Designing a minibinder for a bacterial DNA cytosine methyltransferase

Target sequence: MQDANYKMMKTNKQLIGIDLFAGAGGLSLGAEMAGISMRYAVEADAYAAASYKRNFKNATVFCEDIRKLSADKLNTQPVFIIMGGPPCQGFSLSNTKTRDMSNPNNRMFEEFLRFVDKIAPTWFVFENVYG

Starting binder: MEMFLIVGGRKLDDEEDDEEVEYEIPTINVKAADINLEKLEKEAEKVRKMIEEREDKALKKFVDFILDKMKKALEEAQS

Predicted structure:
């Protein structure tokens, strides 16, 4: 009795990562260096998605618009982290200085949170380092 | 220049409350008008403390990677 449940809890626990704005994988590379195993990536640009796939051979890459991707398409195994750094094509937090989530640049964060809500990862990271 | 980092961590639950998933969300915002390495380090310390309380070494390494990128980008903007 305890063996089946114990084995499920003791199964090799990979730290599974998902990158929702993957680009060529700069953020995911940092995650892999930290010991996180990138399992899924979403990137709409075909060149960037191809680059990501070459560099992260164990990941399934969805080359499509995140707004059209159902969170149910991602693996249901426990996820350690969901991450994303949206493209900075004119992106600015100046319109969100008081946590205003209604501006157009916050729509990518809303899409990101849709996946967080569905998958319930242990952690999430949403960032933009290059303005 | 505007940079941001939002880190959300599922709240640590005892066995008494597991019906709803809640997140703690420390946030770093760095604006061009507020470019300041000291301010960045102060905000980064808040995020680092949350992570250290959870003892998630992989997350700590990953977030340190991002914070280092933010620091380098800020230094380039100031030089």
């Amino acid at each position: 009795m305890q063996d089946a449940n114990y084995k499920m809890m003791k199964t090799n626990k990979q730290l599974i990562g998902i990158d929702l704005f993957a680009g060529a994988g700069g953020l995911s590379l940092g995650a892999e260096m930290a010991g996180i195993s990138m399992r899924y990536a979403v990137e709409a640009d075909a060149y960037a998605a191809a680059s990501y796939k070459r560099n992260f051979k164990n990941a399934t890459v969805f080359c499509e618009d995140i707004r059209k991707l159902s969170a149910d398409k991602l693996n249901t195994q426990p996820v350690f982290i969901i991450m994303g750094g949206p493209p900075c094509q004119g992106f600015s937090l100046s319109n969100t200085k008081t946590r205003d989530m209604s501006n157009p640049n916050n729509r990518m964060f809303e899409e990101f949170l849709r996946f967080v809500d569905k998958i319930a990862p242990t952690w999430f990271v949403f960032e933009n380092v290059y303005g | 220049m505007e940079m941001f980092l939002i880190v959300g961590g599922r709240k640590l639950d005892d066995e008494e409350d597991d019906e709803e998933v809640e997140y703690e969300i420390p946030t770093i915002n760095v604006k061009a008008a507020d470019i300041n390495l000291e301010k960045l380090e102060k905000e980064a310390e808040k995020v680092r403390k949350m992570i250290e309380e959870r003892e998630d070494k992989a997350l700590k390494k990953f977030v340190d990677f991002i914070l280092d990128k933010m620091k380098k980008a800020l230094e380039e903007a100031q030089s």

Every structure here, and every gain, loss or tie in binding, is computed rather than measured.

1. Is predicted binding diminished in the mutant with F4->L and A58->V? No, it is about the same, so the starting design remains the current lead. The binder's F4 lies in its first strand, against the target's F91, L93 and F126 to N128. Leucine keeps only the F126 contact and a backbone hydrogen bond with N128. In the binder's second helix, V58 reaches beyond the target's F80 to L15, A34 and I36, so a gain there may offset a loss at position 4.

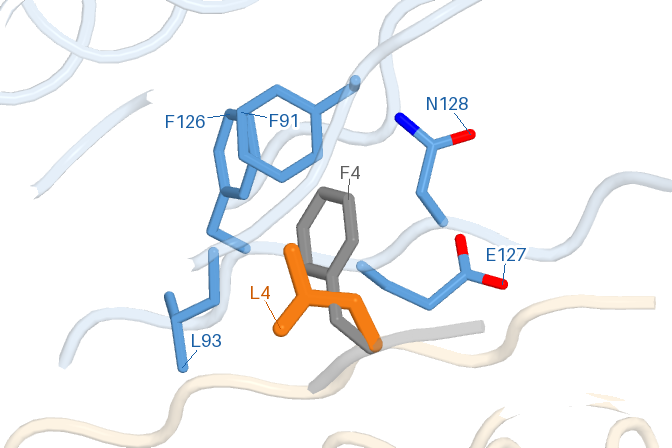
F4->L near the target's F91, L93 and F126 to N128, with the old side chain gray, the new one orange and target residues blue. These views use one predicted model apiece and draw its polar contacts as dashes; the text follows the consensus of the predictions, so the two can differ.

2. With F65->M, does the binder become less sticky in the model? No, it becomes stickier, and this mutant becomes the current lead. From the binder's second helix, phenylalanine rests on the target's G30, while methionine touches both G30 and M33. A flexible hydrophobic chain probably follows this helical surface better than a rigid ring. The binder's I51 also gains contact with the target's W123, and its I66 with V129 and Y130.

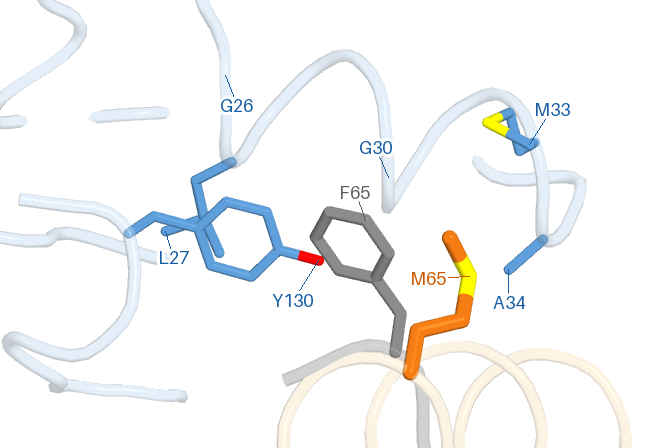
F65->M beside the target's L27, G30, M33 and A34.

3. I need a binder at least as good as the current lead. Does R10->Y clear that bar? No, it is predicted to fall far short. R10, in the loop after the binder's first strand, donates a hydrogen bond to the backbone of the target's A120. Tyrosine keeps the packing and backbone pairing with T122 but loses that bond, which suggests that arginine's long reach and polar tip matter here.

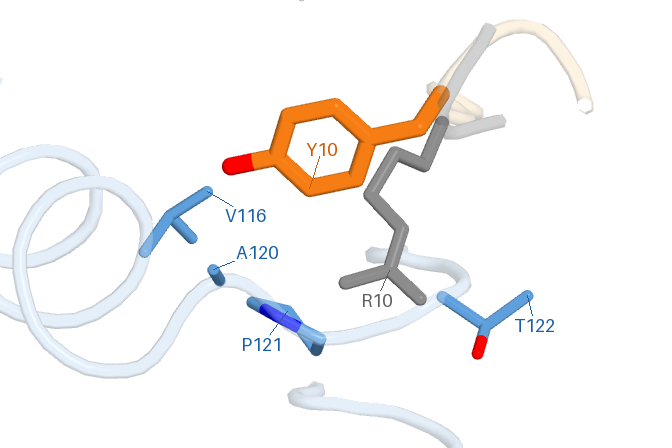
R10->Y beside the target's A120, P121 and T122.

4. Do F4->W and R10->Y together diminish computed binding? Yes, greatly. W4 holds on to the target's F91 and N128 but trades F126 and E127 for S92 and L93. Y10 lies against the target's A120 to T122, again without the hydrogen bond to A120. Since R10->Y is very costly alone, this mutant says little about tryptophan at position 4.

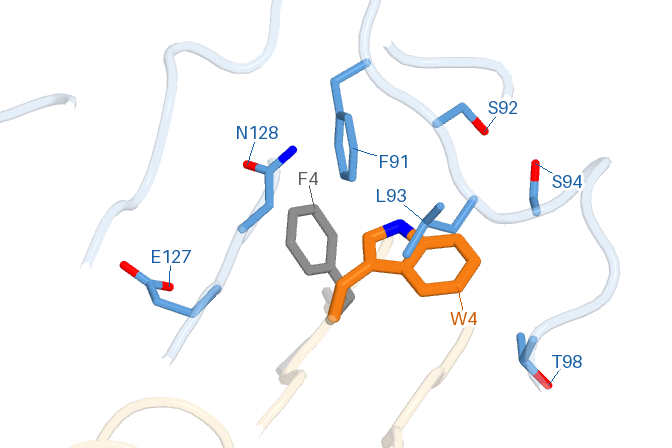
F4->W among the target's F91, S92, L93, E127 and N128.

5. Is the binder expected to be less sticky with F4->N and N29->E? Yes, much less. Small, polar N4 keeps a backbone bond with the target's N128 but gives up all of phenylalanine's packing, including that on F91 and F126. Position 29, in the binder's second strand, goes from grazing the target's L93 to having no lasting contact. The missing ring is the likelier cause, though the mutations are not tested separately.

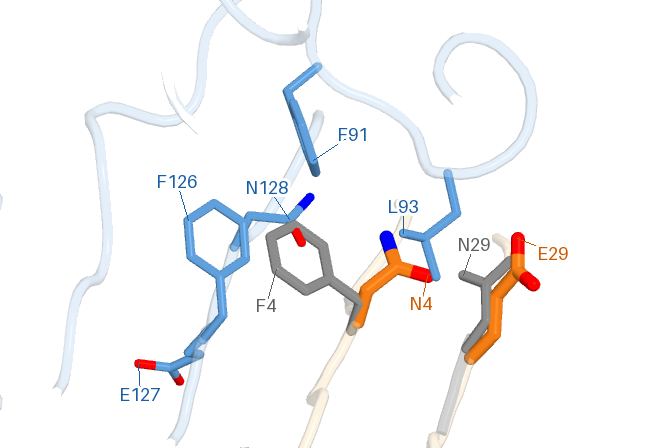
F4->N and N29->E, with the target's F91, L93 and F126 to N128 drawn.

6. Does the mutant with R10->W and M65->L measure up to the current lead? No, its predicted binding is far weaker. W10 packs against the target's A120 and P121 and bonds to the P121 backbone, but it too lacks arginine's bond to A120. L65 touches the target's G30 without reaching M33. The binder also loses some packing on W123 and F124, and either mutation could be responsible for the decline.

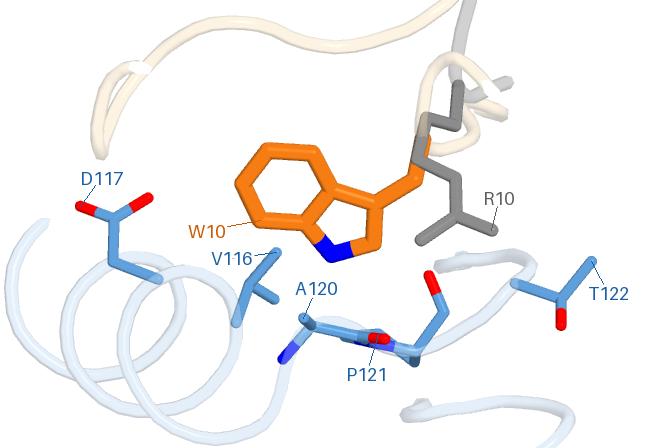
R10->W beside the target's A120, P121 and T122.

7. Is modelled binding diminished by Y23->M? Yes, it is. From a binder loop, Y23 lays its ring against the target's V116 and F124 and hydrogen-bonds to the backbone of P121. Methionine only brushes P121. With neither a flat ring nor a hydroxyl, it apparently replaces neither of tyrosine's roles.

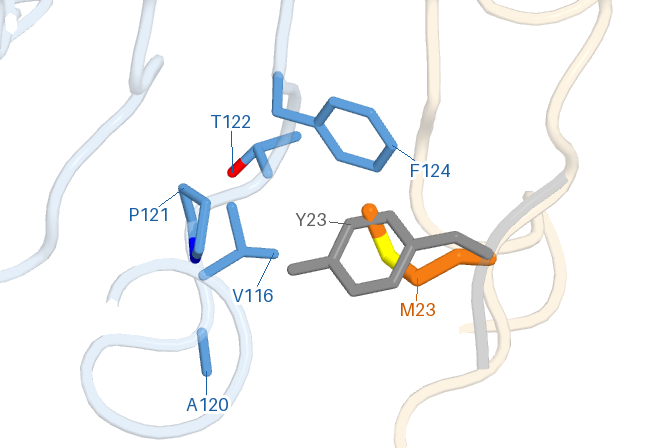
Y23->M near the target's V116, P121 and F124.

8. Does F62->W make the binder less sticky in the prediction? Yes, less sticky. F62, in the binder's second helix, fills a hydrophobic pocket lined by the target's L27, G30, A31, I36, I81, M83 and V125. Tryptophan keeps all of these but I36, yet the binder's M65 loses G30 and M33, and its I66 loses L27. The larger ring may prop the helix away from the target.

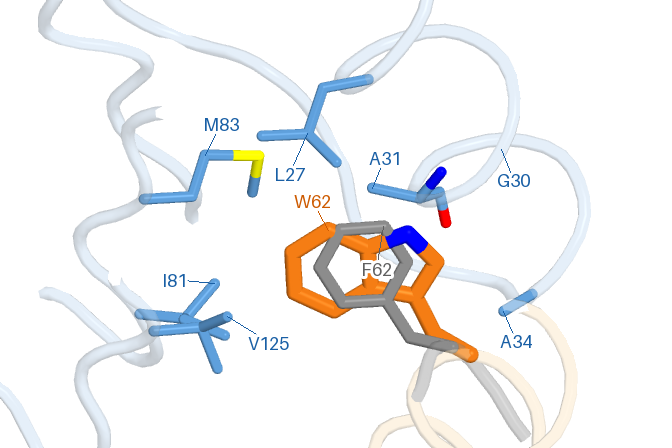
F62->W among the target's L27, G30, A31, I81, M83 and V125.

9. Is the mutant with T27->S and D56->Y at least as good as the current lead? No, it is computed to be far worse. Position 27, in the binder's second strand, only skims the target's L93 with either side chain. D56, in the loop between the binder's helices, hydrogen-bonds to the target's W123. Tyrosine still packs on F80 and W123 but loses that bond, a plausible though unproven cause of the drop.

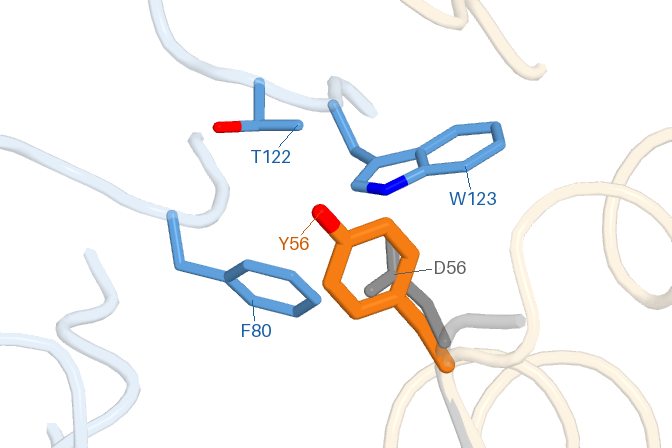
D56->Y beside the target's F80, T122 and W123.

10. Does I51->K reduce predicted affinity? Yes, sharply. I51, in the binder's first helix, packs against the target's W123, which lysine hardly reaches. A charged, flexible chain is probably a poor substitute in the cluster around that ring. The effect spreads, as the binder's L59 loses the target's F80 and its F4 loses F126 and E127.

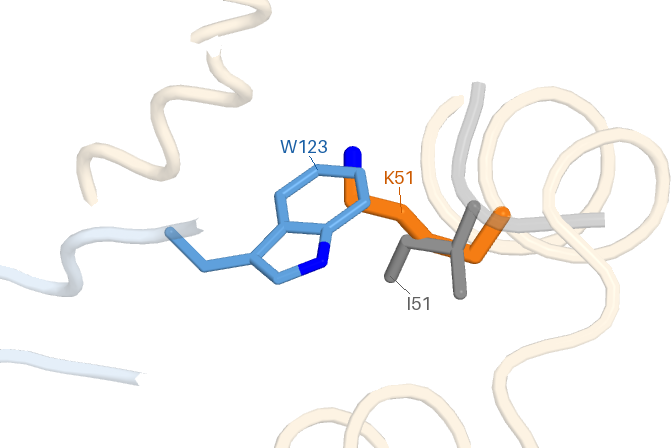
I51->K beside the target's W123.

11. With G8->W and D56->M, is the binder predicted to become less sticky? Yes, far less, and the model cannot place it on the target with confidence. In the current lead, G8 pairs its backbone with the target's F124, and D56 bonds to W123. Tryptophan may crowd the strand pairing, and methionine cannot hydrogen-bond as aspartate does, but without a reliable structure both explanations are guesses.

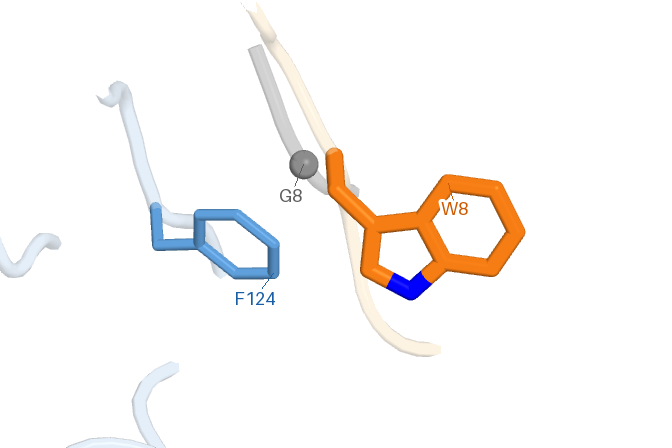
G8->W beside the target's F124.

12. Can the mutant with L5->V and Y23->I match the current lead? No, it falls far short in the calculation. In the binder's first strand, V5 packs on the target's E127, which leucine only grazes. I23 makes no stable contact, forfeiting tyrosine's hold on the target's V116, F124 and P121. That echoes Y23->M, although valine may share the blame.

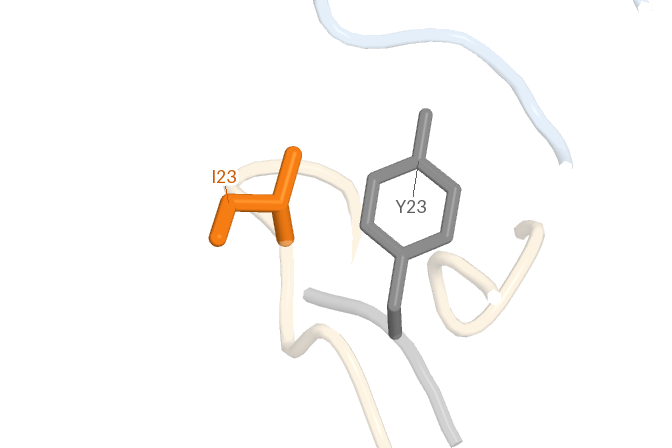
Y23->I, with the old binder overlaid on the new pose and no target residue near enough to draw.

13. Is predicted binding diminished with A58->L and I66->F? Yes, by a wide margin. Both sit in the binder's second helix. L58 settles against the target's L15, which alanine hardly touches, while F66 keeps L27 but swaps V129 and Y130 for V125 and E127. The binder's F62 loses L27, and its F4 loses F91 and E127. The added bulk may disturb neighbors that already fit well.

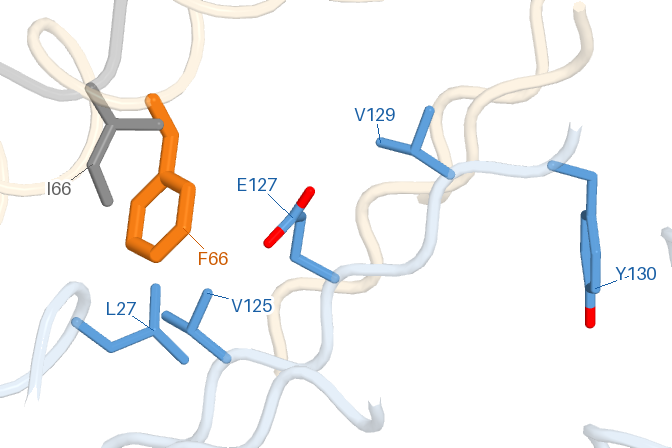
I66->F among the target's L27, V125, E127, V129 and Y130.

14. Do E2->D and I6->T leave the binder less sticky in the model? Yes, much less. In the binder's first strand, D2 pairs with the target's Y130 instead of bonding to N128. T6 keeps its backbone bond with F126 but loses isoleucine's packing on the target's F91, F109 and F126, and the binder's F4 also slips off F91 and F126. Threonine is probably too small and polar for this aromatic patch, though its effect is not isolated.

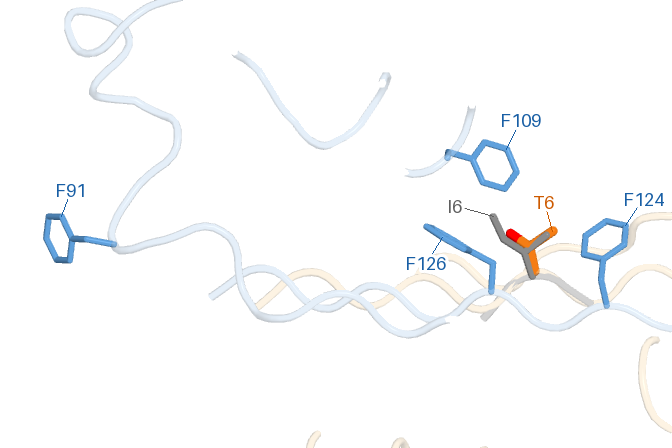
I6->T near the target's F91, F109, F124 and F126.

15. Does I6->Y clear the bar set by the current lead? No, it is predicted to fall short. Tyrosine retains the backbone bond with the target's F126, but of isoleucine's three aromatic partners it packs only on F109. The binder's F4 loses F91 as well. Together with the threonine mutant, this suggests that the site favors a compact hydrophobic shape.

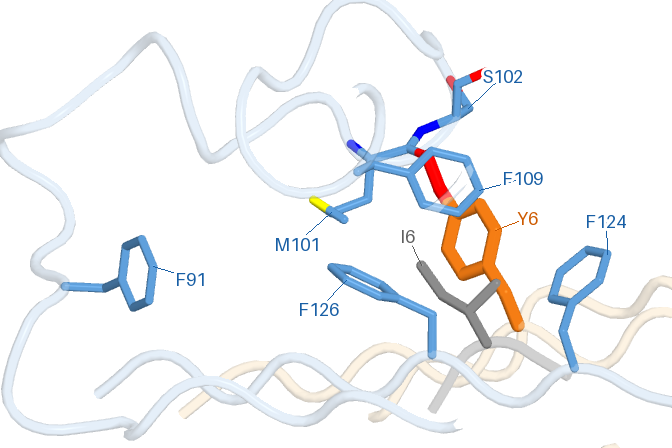
I6->Y near the target's F91, F109, F124 and F126.

16. Is computed binding diminished by Y23->W with M70->W? Yes, severely. W23 packs on the target's V116, P121, W123 and F124 but lacks tyrosine's hydrogen bond to P121. In the binder's second helix, W70 leaves the target's V129 to pack on and bond to E127, while the binder's I66 loses V129 and Y130. The new contacts seem not to repay these losses, and either mutation may be at fault.

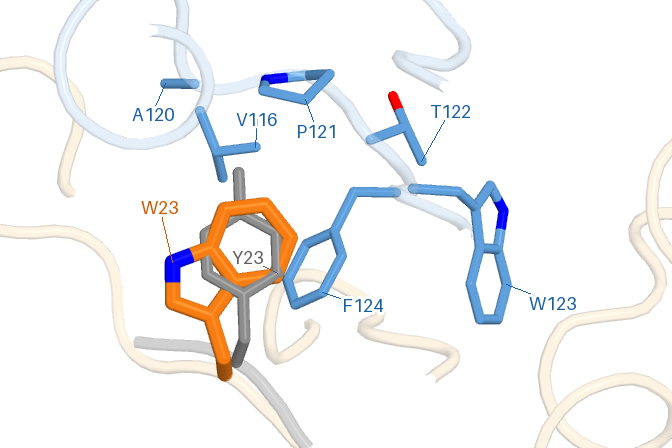
Y23->W among the target's V116, P121, W123 and F124.

17. With D18->P and L59->A, is the binder expected to become less sticky? No, it becomes stickier, and this mutant takes over as the current lead. Position 18, in a binder loop, has no persistent target contact before or after. In the second helix, A59 touches the target's F80 and W123 just as leucine does, and the binder's A58 gains F80. The contacts explain little. Alanine might let the helix sit closer, or proline might stiffen the loop, but neither is tested alone.

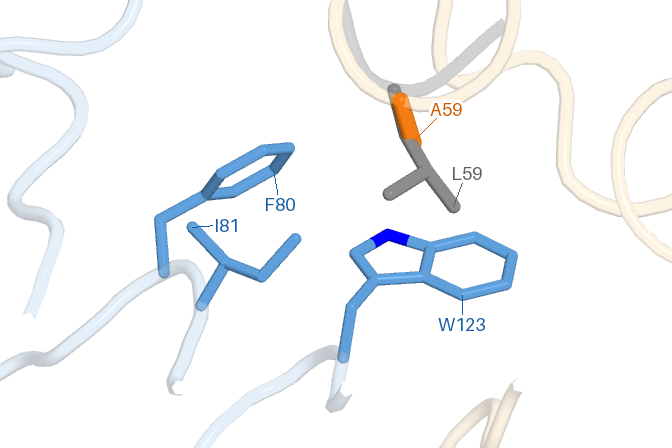
L59->A beside the target's F80, I81 and W123.

18. Is F4->L on its own at least as good as the current lead? No, its predicted binding is weaker. Leucine keeps the target's F126 and a backbone bond with N128, but loses the packing on F91, E127 and N128 and a second bond to N128. The binder's I66 also loses V129 and Y130. The ring appears to span this site better, and the earlier tie may owe something to A58->V or to the different lead.

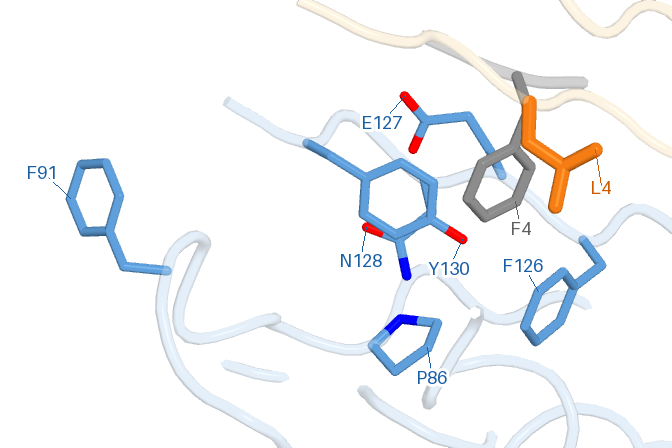
F4->L near the target's P86, F91, F126 to N128 and Y130.

19. Does F4->L combined with K69->R diminish modelled binding? Yes, it does, so the current lead stands. L4 again packs only on the target's F126. In the binder's second helix, R69 forms a salt bridge with the target's E127 but gives up lysine's packing on V129 and Y130. The outcome resembles F4->L alone, so the new charge pair brings no evident rescue.

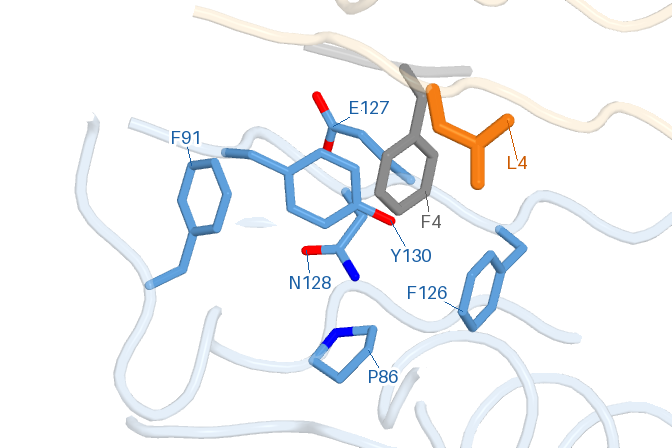
F4->L, from the mutant that also carries K69->R, near the target's F91, F126 to N128 and Y130.

The best design overall carries F65->M, D18->P and L59->A, and it is predicted to bind far better than the starting design, with a confidently modelled interface.

Final binder: MEMFLIVGGRKLDDEEDPEEVEYEIPTINVKAADINLEKLEKEAEKVRKMIEEREDKAAKKFVDMILDKMKKALEEAQS

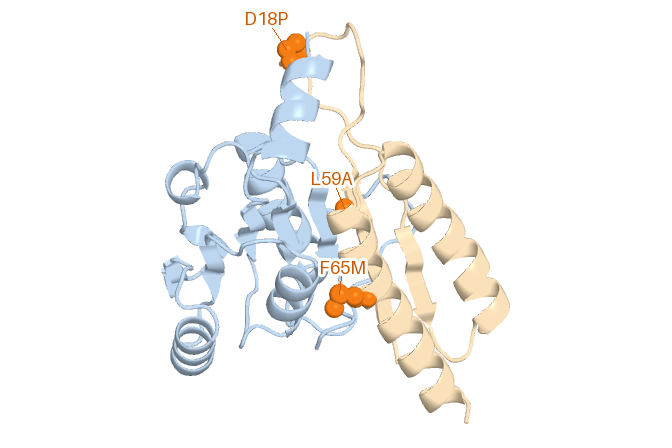
The final complex, with the target pale blue, the binder pale orange and the side chains that differ from the start as orange spheres.

For this target, the predictions favor a binder strand that pairs through G8, I6 and F4 with the backbone of the target's F124, F126 and N128. Phenylalanine at position 4 and isoleucine at 6 best cover the aromatic patch around the target's F91, F109 and F126. In the binder's loops, the predictions favor side chains that make specific hydrogen bonds: R10 to the target's A120, D56 to W123, and Y23 to P121, with its ring on V116 and F124.

On the binder's helices, they favor hydrophobic side chains of the right size: I51 against the target's W123, F62 in the pocket around L27, I81 and M83, flexible M65 across G30 and M33, and I66 against V129 and Y130. Alanine suffices at binder position 59, though its benefit cannot be separated from that of P18.

The changes to avoid, by these predictions, are aromatic rings at binder positions 6 and 10, a larger ring at 62, a charge at 51 and the loss of tyrosine at 23. On the less certain evidence of paired mutations, the same goes for polar residues at 4 and 6, bulk at 8, 66 and 70, and replacing D56.